Changes to a nanobody against a turtle pyrin domain

The binder covered a mostly helical surface of a pyrin domain-containing protein from Testudinoidea, where a small hydrophobic patch lay among polar and charged side chains.

Target sequence: MPKTVRDHLLSTLANLGEAQLKNFKSKLNEIPLAEGYDNIPKGVLEKADPIELTDKMIQSYQETYAVVVAEEDSRRAAI

Starting nanobody (VHH, 113 residues): DVQLVESGGGLVQPGGSLRLSCAASESISGFSAMAWYRQGPGEQRELVAVIGNNGNAHYADSVKGRFTISRDNAKNMVYLLMSNLRPEDTAVYYCNRVGEGPWGQGTQVTVSS

Computed backbone of the complex, before any changes:
């Protein structure tokens, strides 16, 4: 069964350890965004747990682009 | 692939407690985030709690401080301990791997005076 965008993001974020999640958040706003999208404010990111972060990413990037951003951030954060 | 059976629901008074159980037909260790969802009358299914393969738990704001998700990988079980129940918690509760599989039958929780 195909996952929804929310399910994909949530599964990824919920499985991160605390340090990995912190790094993911730190790298998120370094990703160059396509026109029409704005970064999530750092203050919002710092306080978001995986559920909140999932919802914020979908709100900010919309479903299709949120997957692209999440995959890129995951690659950068693993460095 | 994975069969999930929810149980433990019932009728309780406001302020009461229930523990829901989710029995999995195969191993849940190490591979998936597990979650509880609920669907109230006339509402869309909503996420209640998620627990990662590392044991970290996260909750929807509406249940923080009242509900606790846990997993017992040795028994292939996921649990939801619900405390201080309110009428708005009335719903069918479903367990699932995040983004996976068919939904089970769920277990009904009714909170009423």
């Amino acid at each position: 069964m195909p996952k929804t965008v929310r399910d994909h993001l949530l599964s990824t974020l919920a499985n991160l350890g605390e340090a990995q999640l912190k790094n993911f958040k730190s790298k998120l706003n370094e990703i160059p965004l396509a026109e029409g999208y704005d970064n999530i404010p750092k203050g919002v990111l710092e306080k978001a747990d995986p559920i909140e972060l999932t919802d914020k990413m979908i709100q900010s990037y919309q479903e299709t682009y949120a997957v692209v951003v999440a995959e890129e951030d995951s690659r950068r954060a693993a460095i | 692939d994975v069969q999930l059976v929810e149980s433990g629901g019932g009728l309780v008074q406001p302020g009461g407690s229930l523990r829901l159980s989710c029995a999995a037909s195969e191993s849940i260790s190490g591979f998936s985030a597990m979650a509880w969802y609920r669907q109230g009358p006339g509402e869309q299914r909503e996420l209640v709690a998620v627990i990662g393969n590392n044991g970290n738990a996260h909750y929807a704001d509406s249940v923080k401080g009242r509900f606790t998700i846990s997993r017992d990988n040795a028994k292939n079980m996921v649990y939801l301990l619900m405390s201080n129940l309110r009428p708005e918690d009335t719903a069918v509760y479903y367990c699932n791997r995040v983004g996976e599989g068919p939904w089970g039958q769920g277990t009904q929780v009714t909170v009423s005076s």

Numbering was sequential along each chain and followed no antibody scheme. At the start, binder L47 and V50 lay across the patch formed by target L10, A14 and I51, and binder K64 made salt bridges with target D49 and E52. All structures and binding outcomes here were predictions, with no experimental measurement behind them. Each mutant was made from the template, meaning the best binder so far, and compared with it.

Mutant 1 was N53->D/E100->H. N53 in CDR2 had a backbone hydrogen bond to target N15, and E100 in CDR3 grazed target K3. Modeling suggested that the pair greatly loosened binding, and it was dropped. No reliable pose emerged. Charge may have mattered at either site, since one gained an acid and the other lost one beside a lysine.

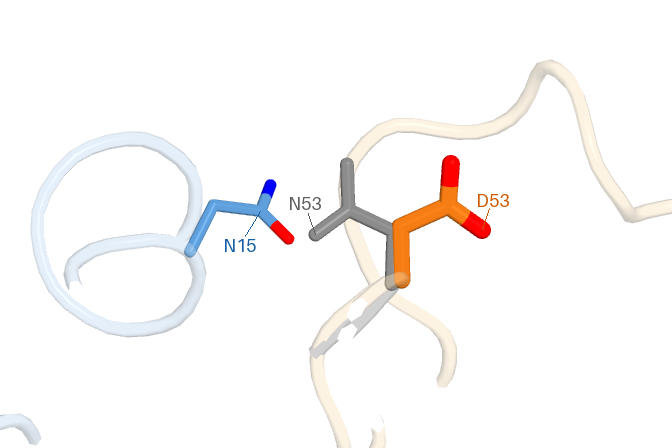
Binder N53->D beside target N15, with the old side chain gray, the new one orange and the target blue. The close-ups each come from a single predicted structure, whose polar contacts are dashed; the text follows the consensus of the predictions, so the two can differ.

Mutant 2 was A33->L/V98->F. A33 in CDR1 lightly touched target S11, A14 and N15, while V98 in CDR3 rested against target D7, L10 and S11. The changes appeared highly detrimental to predicted binding and were discarded. The binder could not be placed with confidence, perhaps because the larger side chains lacked room against the helix.

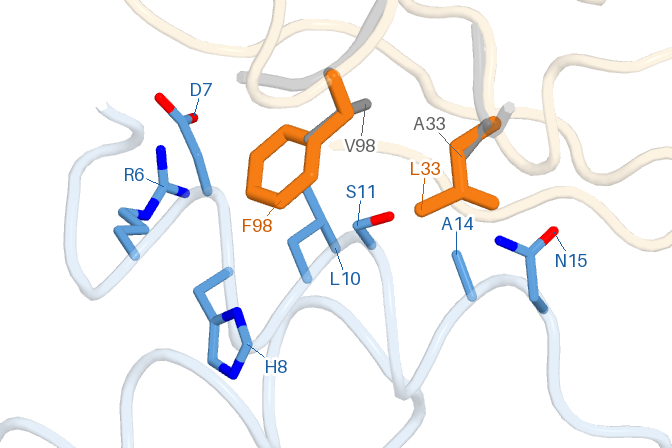
Binder A33->L/V98->F laid onto the template's pose, near target D7, L10, S11, A14 and N15.

Mutant 3 carried G52->N alone, at a CDR2 glycine that skimmed target A14 and N15. Its computed effect on binding was unfavorable, so the glycine stayed. The pose was too uncertain to show new contacts, but an asparagine may have been too large this close to the target.

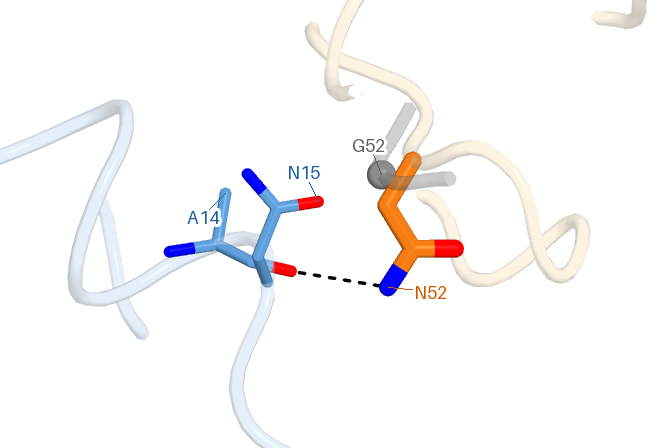
Binder G52->N with target A14 and N15.

Mutant 4 was G52->H/G99->L. G52 lay just within reach of target A14 and N15, as G99 in CDR3 did of target K3 and D7. The model pointed to much looser binding, and the template stood. No dependable complex formed, and bulk in place of either glycine could have held the surfaces apart.

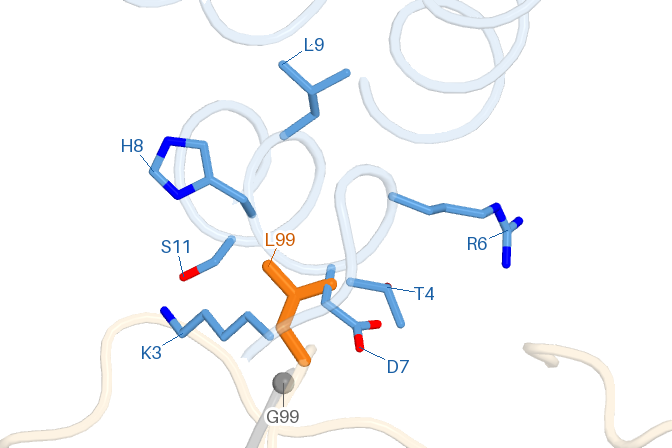
Binder G99->L laid onto the template's pose, near target K3, D7, H8 and S11.

Mutant 5 was N54->S/V98->F. N54 in CDR2 hydrogen-bonded to the backbone of target L16, and V98 sat on target D7, L10 and S11. The pair looked very harmful to predicted binding and was set aside. Its pose was unresolved. Having F98 in common with mutant 2 cast suspicion on the aromatic ring, though neither mutant isolated it.

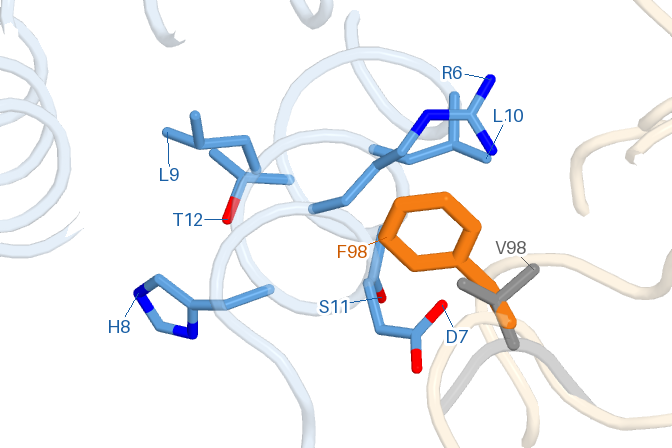
Binder V98->F laid onto the template's pose, near target D7, L10 and S11.

Mutant 6 was G52->R/G101->D. G52 brushed target A14 and N15, and G101 in CDR3 brushed target M1. The predicted effect on binding was strongly unfavorable, and neither change was kept. There was no trustworthy pose. Crowding at position 52 again seemed plausible, while the aspartate's part remained unknown.

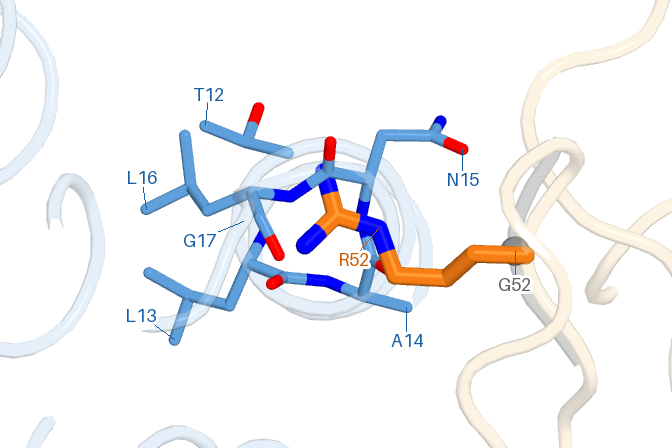
Binder G52->R laid onto the template's pose, near target A14, N15 and L16.

Mutant 7 was H58->Y/V98->I. H58 in CDR2 leaned on target P50 and I51, and V98 on target D7, L10 and S11. The modeled complex suggested tighter binding, and this became the template. Y58 kept the old contacts and added target D49, and I98 kept the valine's partners, although binder N54 lost its bond to target L16. Modest enlargement probably improved the fit at one or both sites.

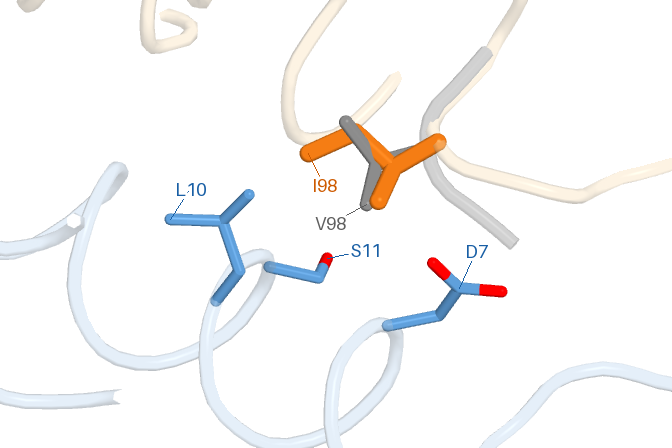
Binder V98->I with target D7, L10 and S11.

Mutant 8 was N56->H/G99->M. N56 in CDR2 had marginal contact with target L16, and G99 with target M1, K3 and D7. The pair appeared very damaging to computed binding and was rejected. H56 grazed target L16 and E18, and M99 settled on target H8 and S11. Meanwhile binder V50 lost target A14, and binder E100 lost the packing and salt bridge it had with target K3 in the template. The methionine may have made its contacts at the expense of more useful ones.

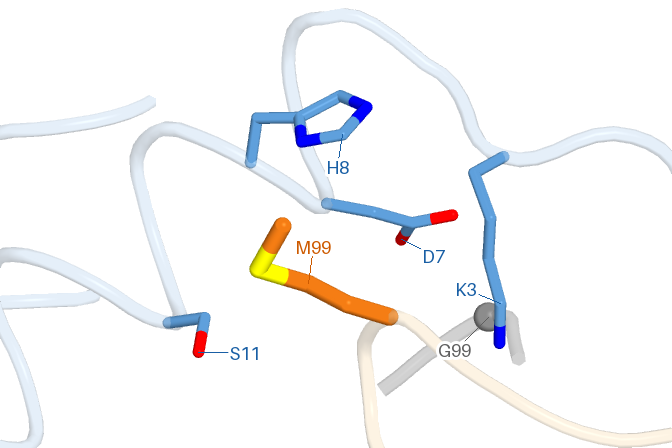
Binder G99->M near target K3, D7, H8 and S11, with the template laid onto the mutant's pose.

Mutant 9 was A33->L/Y58->E. A33 skimmed target S11, A14 and N15, and Y58 covered target D49, P50 and I51. The binding prediction was strongly unfavorable, leaving the template in place. No clear pose was found. Leucine could have crowded the helix, and glutamate both removed a ring and brought negative charge near target D49.

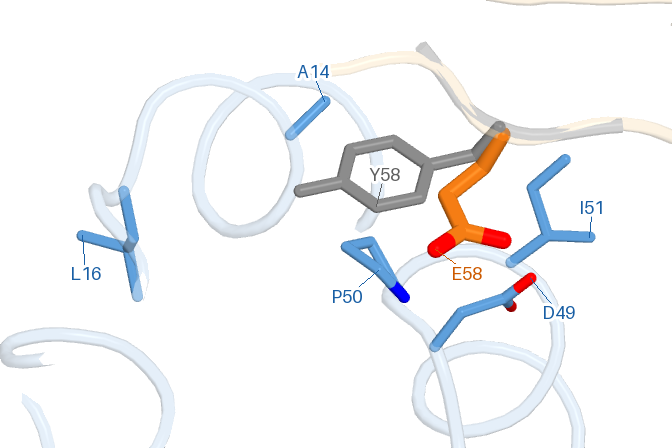
Binder Y58->E laid onto the template's pose, near target D49, P50 and I51.

Mutant 10 carried only E100->L. The glutamate lay against target K3 and formed a salt bridge with it. Modeling indicated far looser binding, so E100 was retained. The mutant had no reliable placement. As a lone change, it suggested that the charge pair mattered in this template and that a hydrophobic side chain could not replace it.

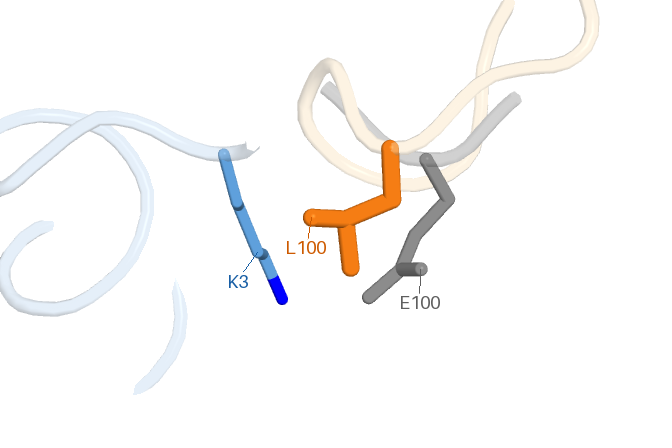
Binder E100->L laid onto the template's pose, beside target K3.

Mutant 11 was Y58->K/G99->L. Y58 rested on target D49, P50 and I51, while G99 just reached target M1, K3 and D7. The changes appeared severely detrimental to modeled binding and were dropped. The pose was uncertain. Any attraction between the lysine and target D49 was presumably outweighed by loss of the ring, bulk at position 99, or both.

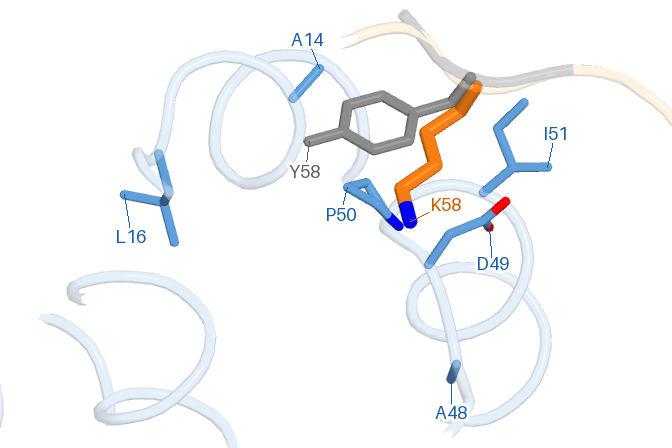
Binder Y58->K laid onto the template's pose, near target D49, P50 and I51.

Mutant 12 was N53->K, at the residue with a backbone hydrogen bond to target N15. Its predicted effect on binding was favorable, and it became the template. K53 preserved that bond and also lay against target N15. The longer side chain probably supplied extra packing, while a backbone bond could survive the swap.

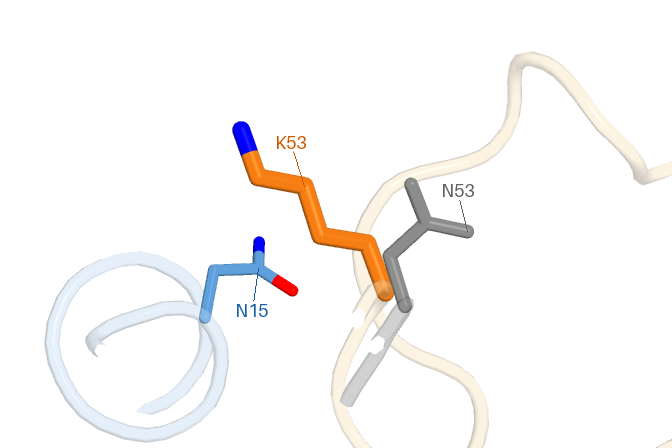
Binder N53->K with target N15.

Mutant 13 was Y58->W/G99->T. Y58 contacted target D49, P50 and I51, and G99 grazed target M1, K3 and D7. The modeled complex suggested looser binding, and the template was kept. The binder shifted, putting W58 on target E18, D49 and P50 and T99 on target D7. Binder A33, L47 and N56 gained contacts, but L47 lost target L10, V50 lost target I51, and K53 lost its packing against target N15. The added bulk may have pushed the binder partly off the hydrophobic patch.

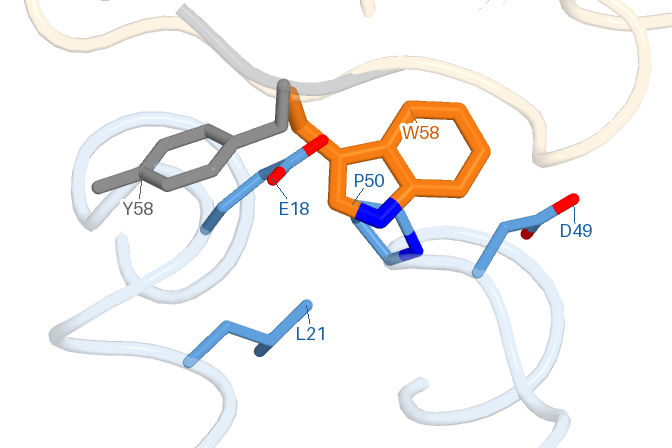
Binder Y58->W near target E18, L21, D49 and P50, with the template laid onto the mutant's pose.

Mutant 14 was S32->Y/G52->S. S32 in CDR1 lightly touched target S11 and N15, and G52 target A14 and N15. The pair appeared largely inconsequential for predicted binding and was not adopted. Y32 found no stable partner, and S52 kept the glycine's faint contacts. Binder Y37 gained a hydrogen bond to target D7, and binder V50 traded target A14 for L10. Serine was apparently small enough for position 52.

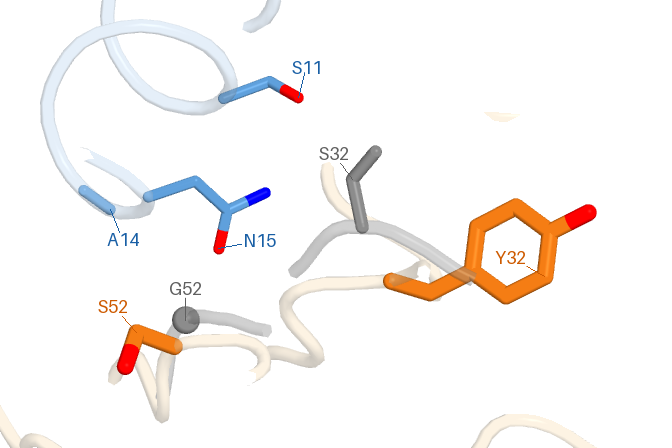
Binder S32->Y/G52->S with target S11, A14 and N15.

Mutant 15 was A33->G/G101->E. A33 brushed target S11, A14 and N15, while G101 had no consistent contact in this template. The computed effect on binding was favorable, and both changes were carried forward. G33 made a backbone hydrogen bond to target N15, and E101 lay against target M1 and hydrogen-bonded to its backbone. Binder Y37 bonded to target D7, V50 picked up target L10, and Y58 reached target A14. Removing the methyl may have let CDR1 approach, and E101 may have anchored the edge, but their contributions could not be separated.

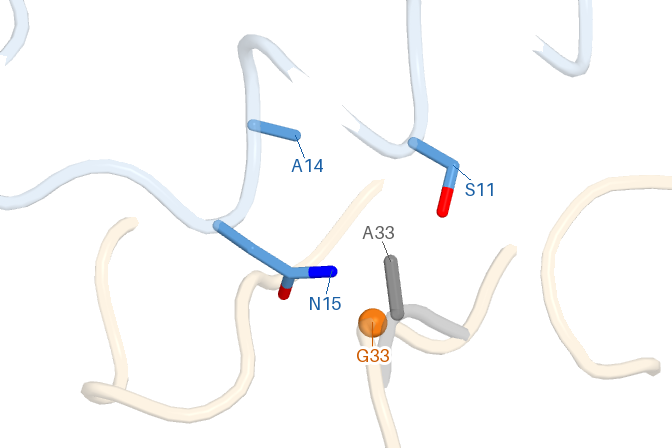
Binder A33->G with target S11, A14 and N15.

Mutant 16 was S32->G/Y59->R. S32 skimmed target S11 and N15, and Y59 in CDR2 skimmed target D49 and I51. The model suggested tighter binding, making this the template. G32 only grazed target N15, R59 kept the tyrosine's slight contacts, and binder Y58 lost target A14. These contacts did not explain the gain, though longer-range attraction between arginine and the acidic target D49 and E52 was possible.

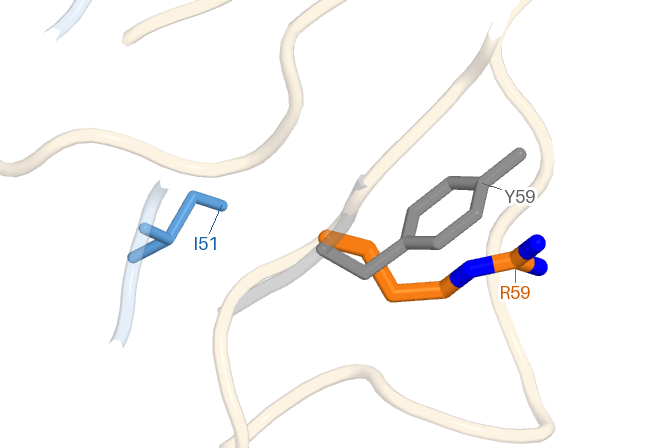
Binder Y59->R with target I51.

Mutant 17 was G33->L/Y58->P. G33 had its backbone bond to target N15, and Y58 lay over target D49, P50 and I51. The pair appeared highly detrimental to predicted binding and was discarded. No convincing pose remained. Leucine may again have crowded the helix, while proline removed the aromatic surface and could have distorted the backbone.

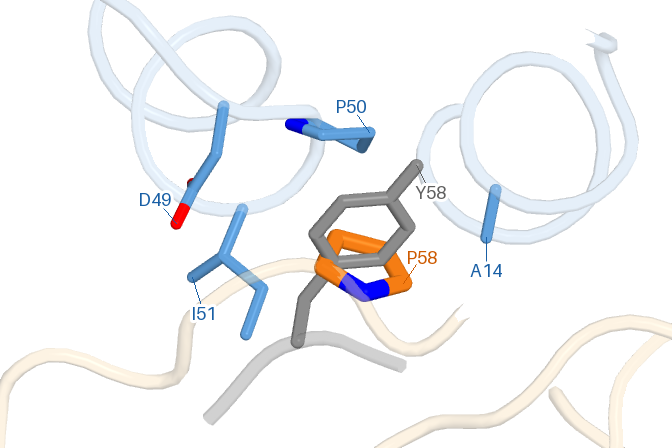
Binder Y58->P laid onto the template's pose, near target A14, D49, P50 and I51.

The best design was mutant 16, carrying S32->G/A33->G/N53->K/H58->Y/Y59->R/V98->I/G101->E relative to the start. It was predicted to bind far better than the starting nanobody, and its interface was modeled with confidence.

Final sequence: DVQLVESGGGLVQPGGSLRLSCAASESISGFGGMAWYRQGPGEQRELVAVIGKNGNAYRADSVKGRFTISRDNAKNMVYLLMSNLRPEDTAVYYCNRIGEEPWGQGTQVTVSS

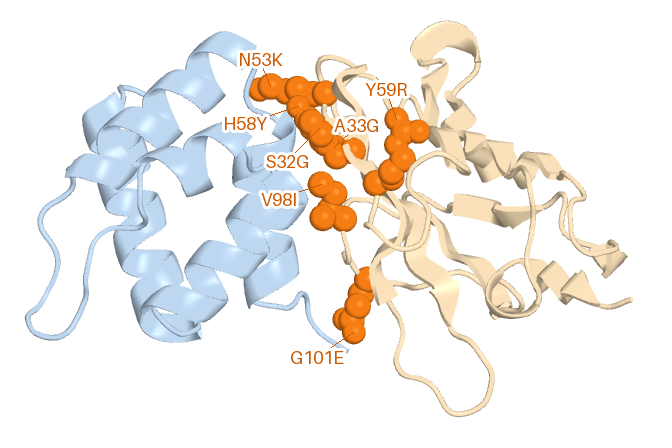
The whole final complex, with the target pale blue, the binder pale orange and side chains that differ from the start as orange spheres.

The predictions favored a binder that covered target L10, A14 and I51 with aliphatic side chains at binder positions 47, 50 and 98, and set Y58 over target D49, P50 and I51. Polar contacts ringed this core. Binder G33 and K53 held target N15 through backbone bonds, with the lysine adding packing, while Y37 bonded to target D7, K64 paired with target D49 and E52, and E101 held target M1. Glutamate was also favored at binder position 100, although its salt bridge to target K3 was not among the final contacts. Binder D61 remained near the like-charged target E52, a possible repulsion that went untested.

The predictions also favored keeping the binder small where it came close to the target, with glycine at 33 and 99 and glycine or serine at 52. The clearest things to avoid were asparagine at 52 and leucine at 100, each tested alone. On the weaker evidence of paired changes, the models also disfavored leucine at 33, histidine or arginine at 52, aspartate at 53, phenylalanine at 98, added bulk at 99, and glutamate, lysine, tryptophan or proline in place of Y58.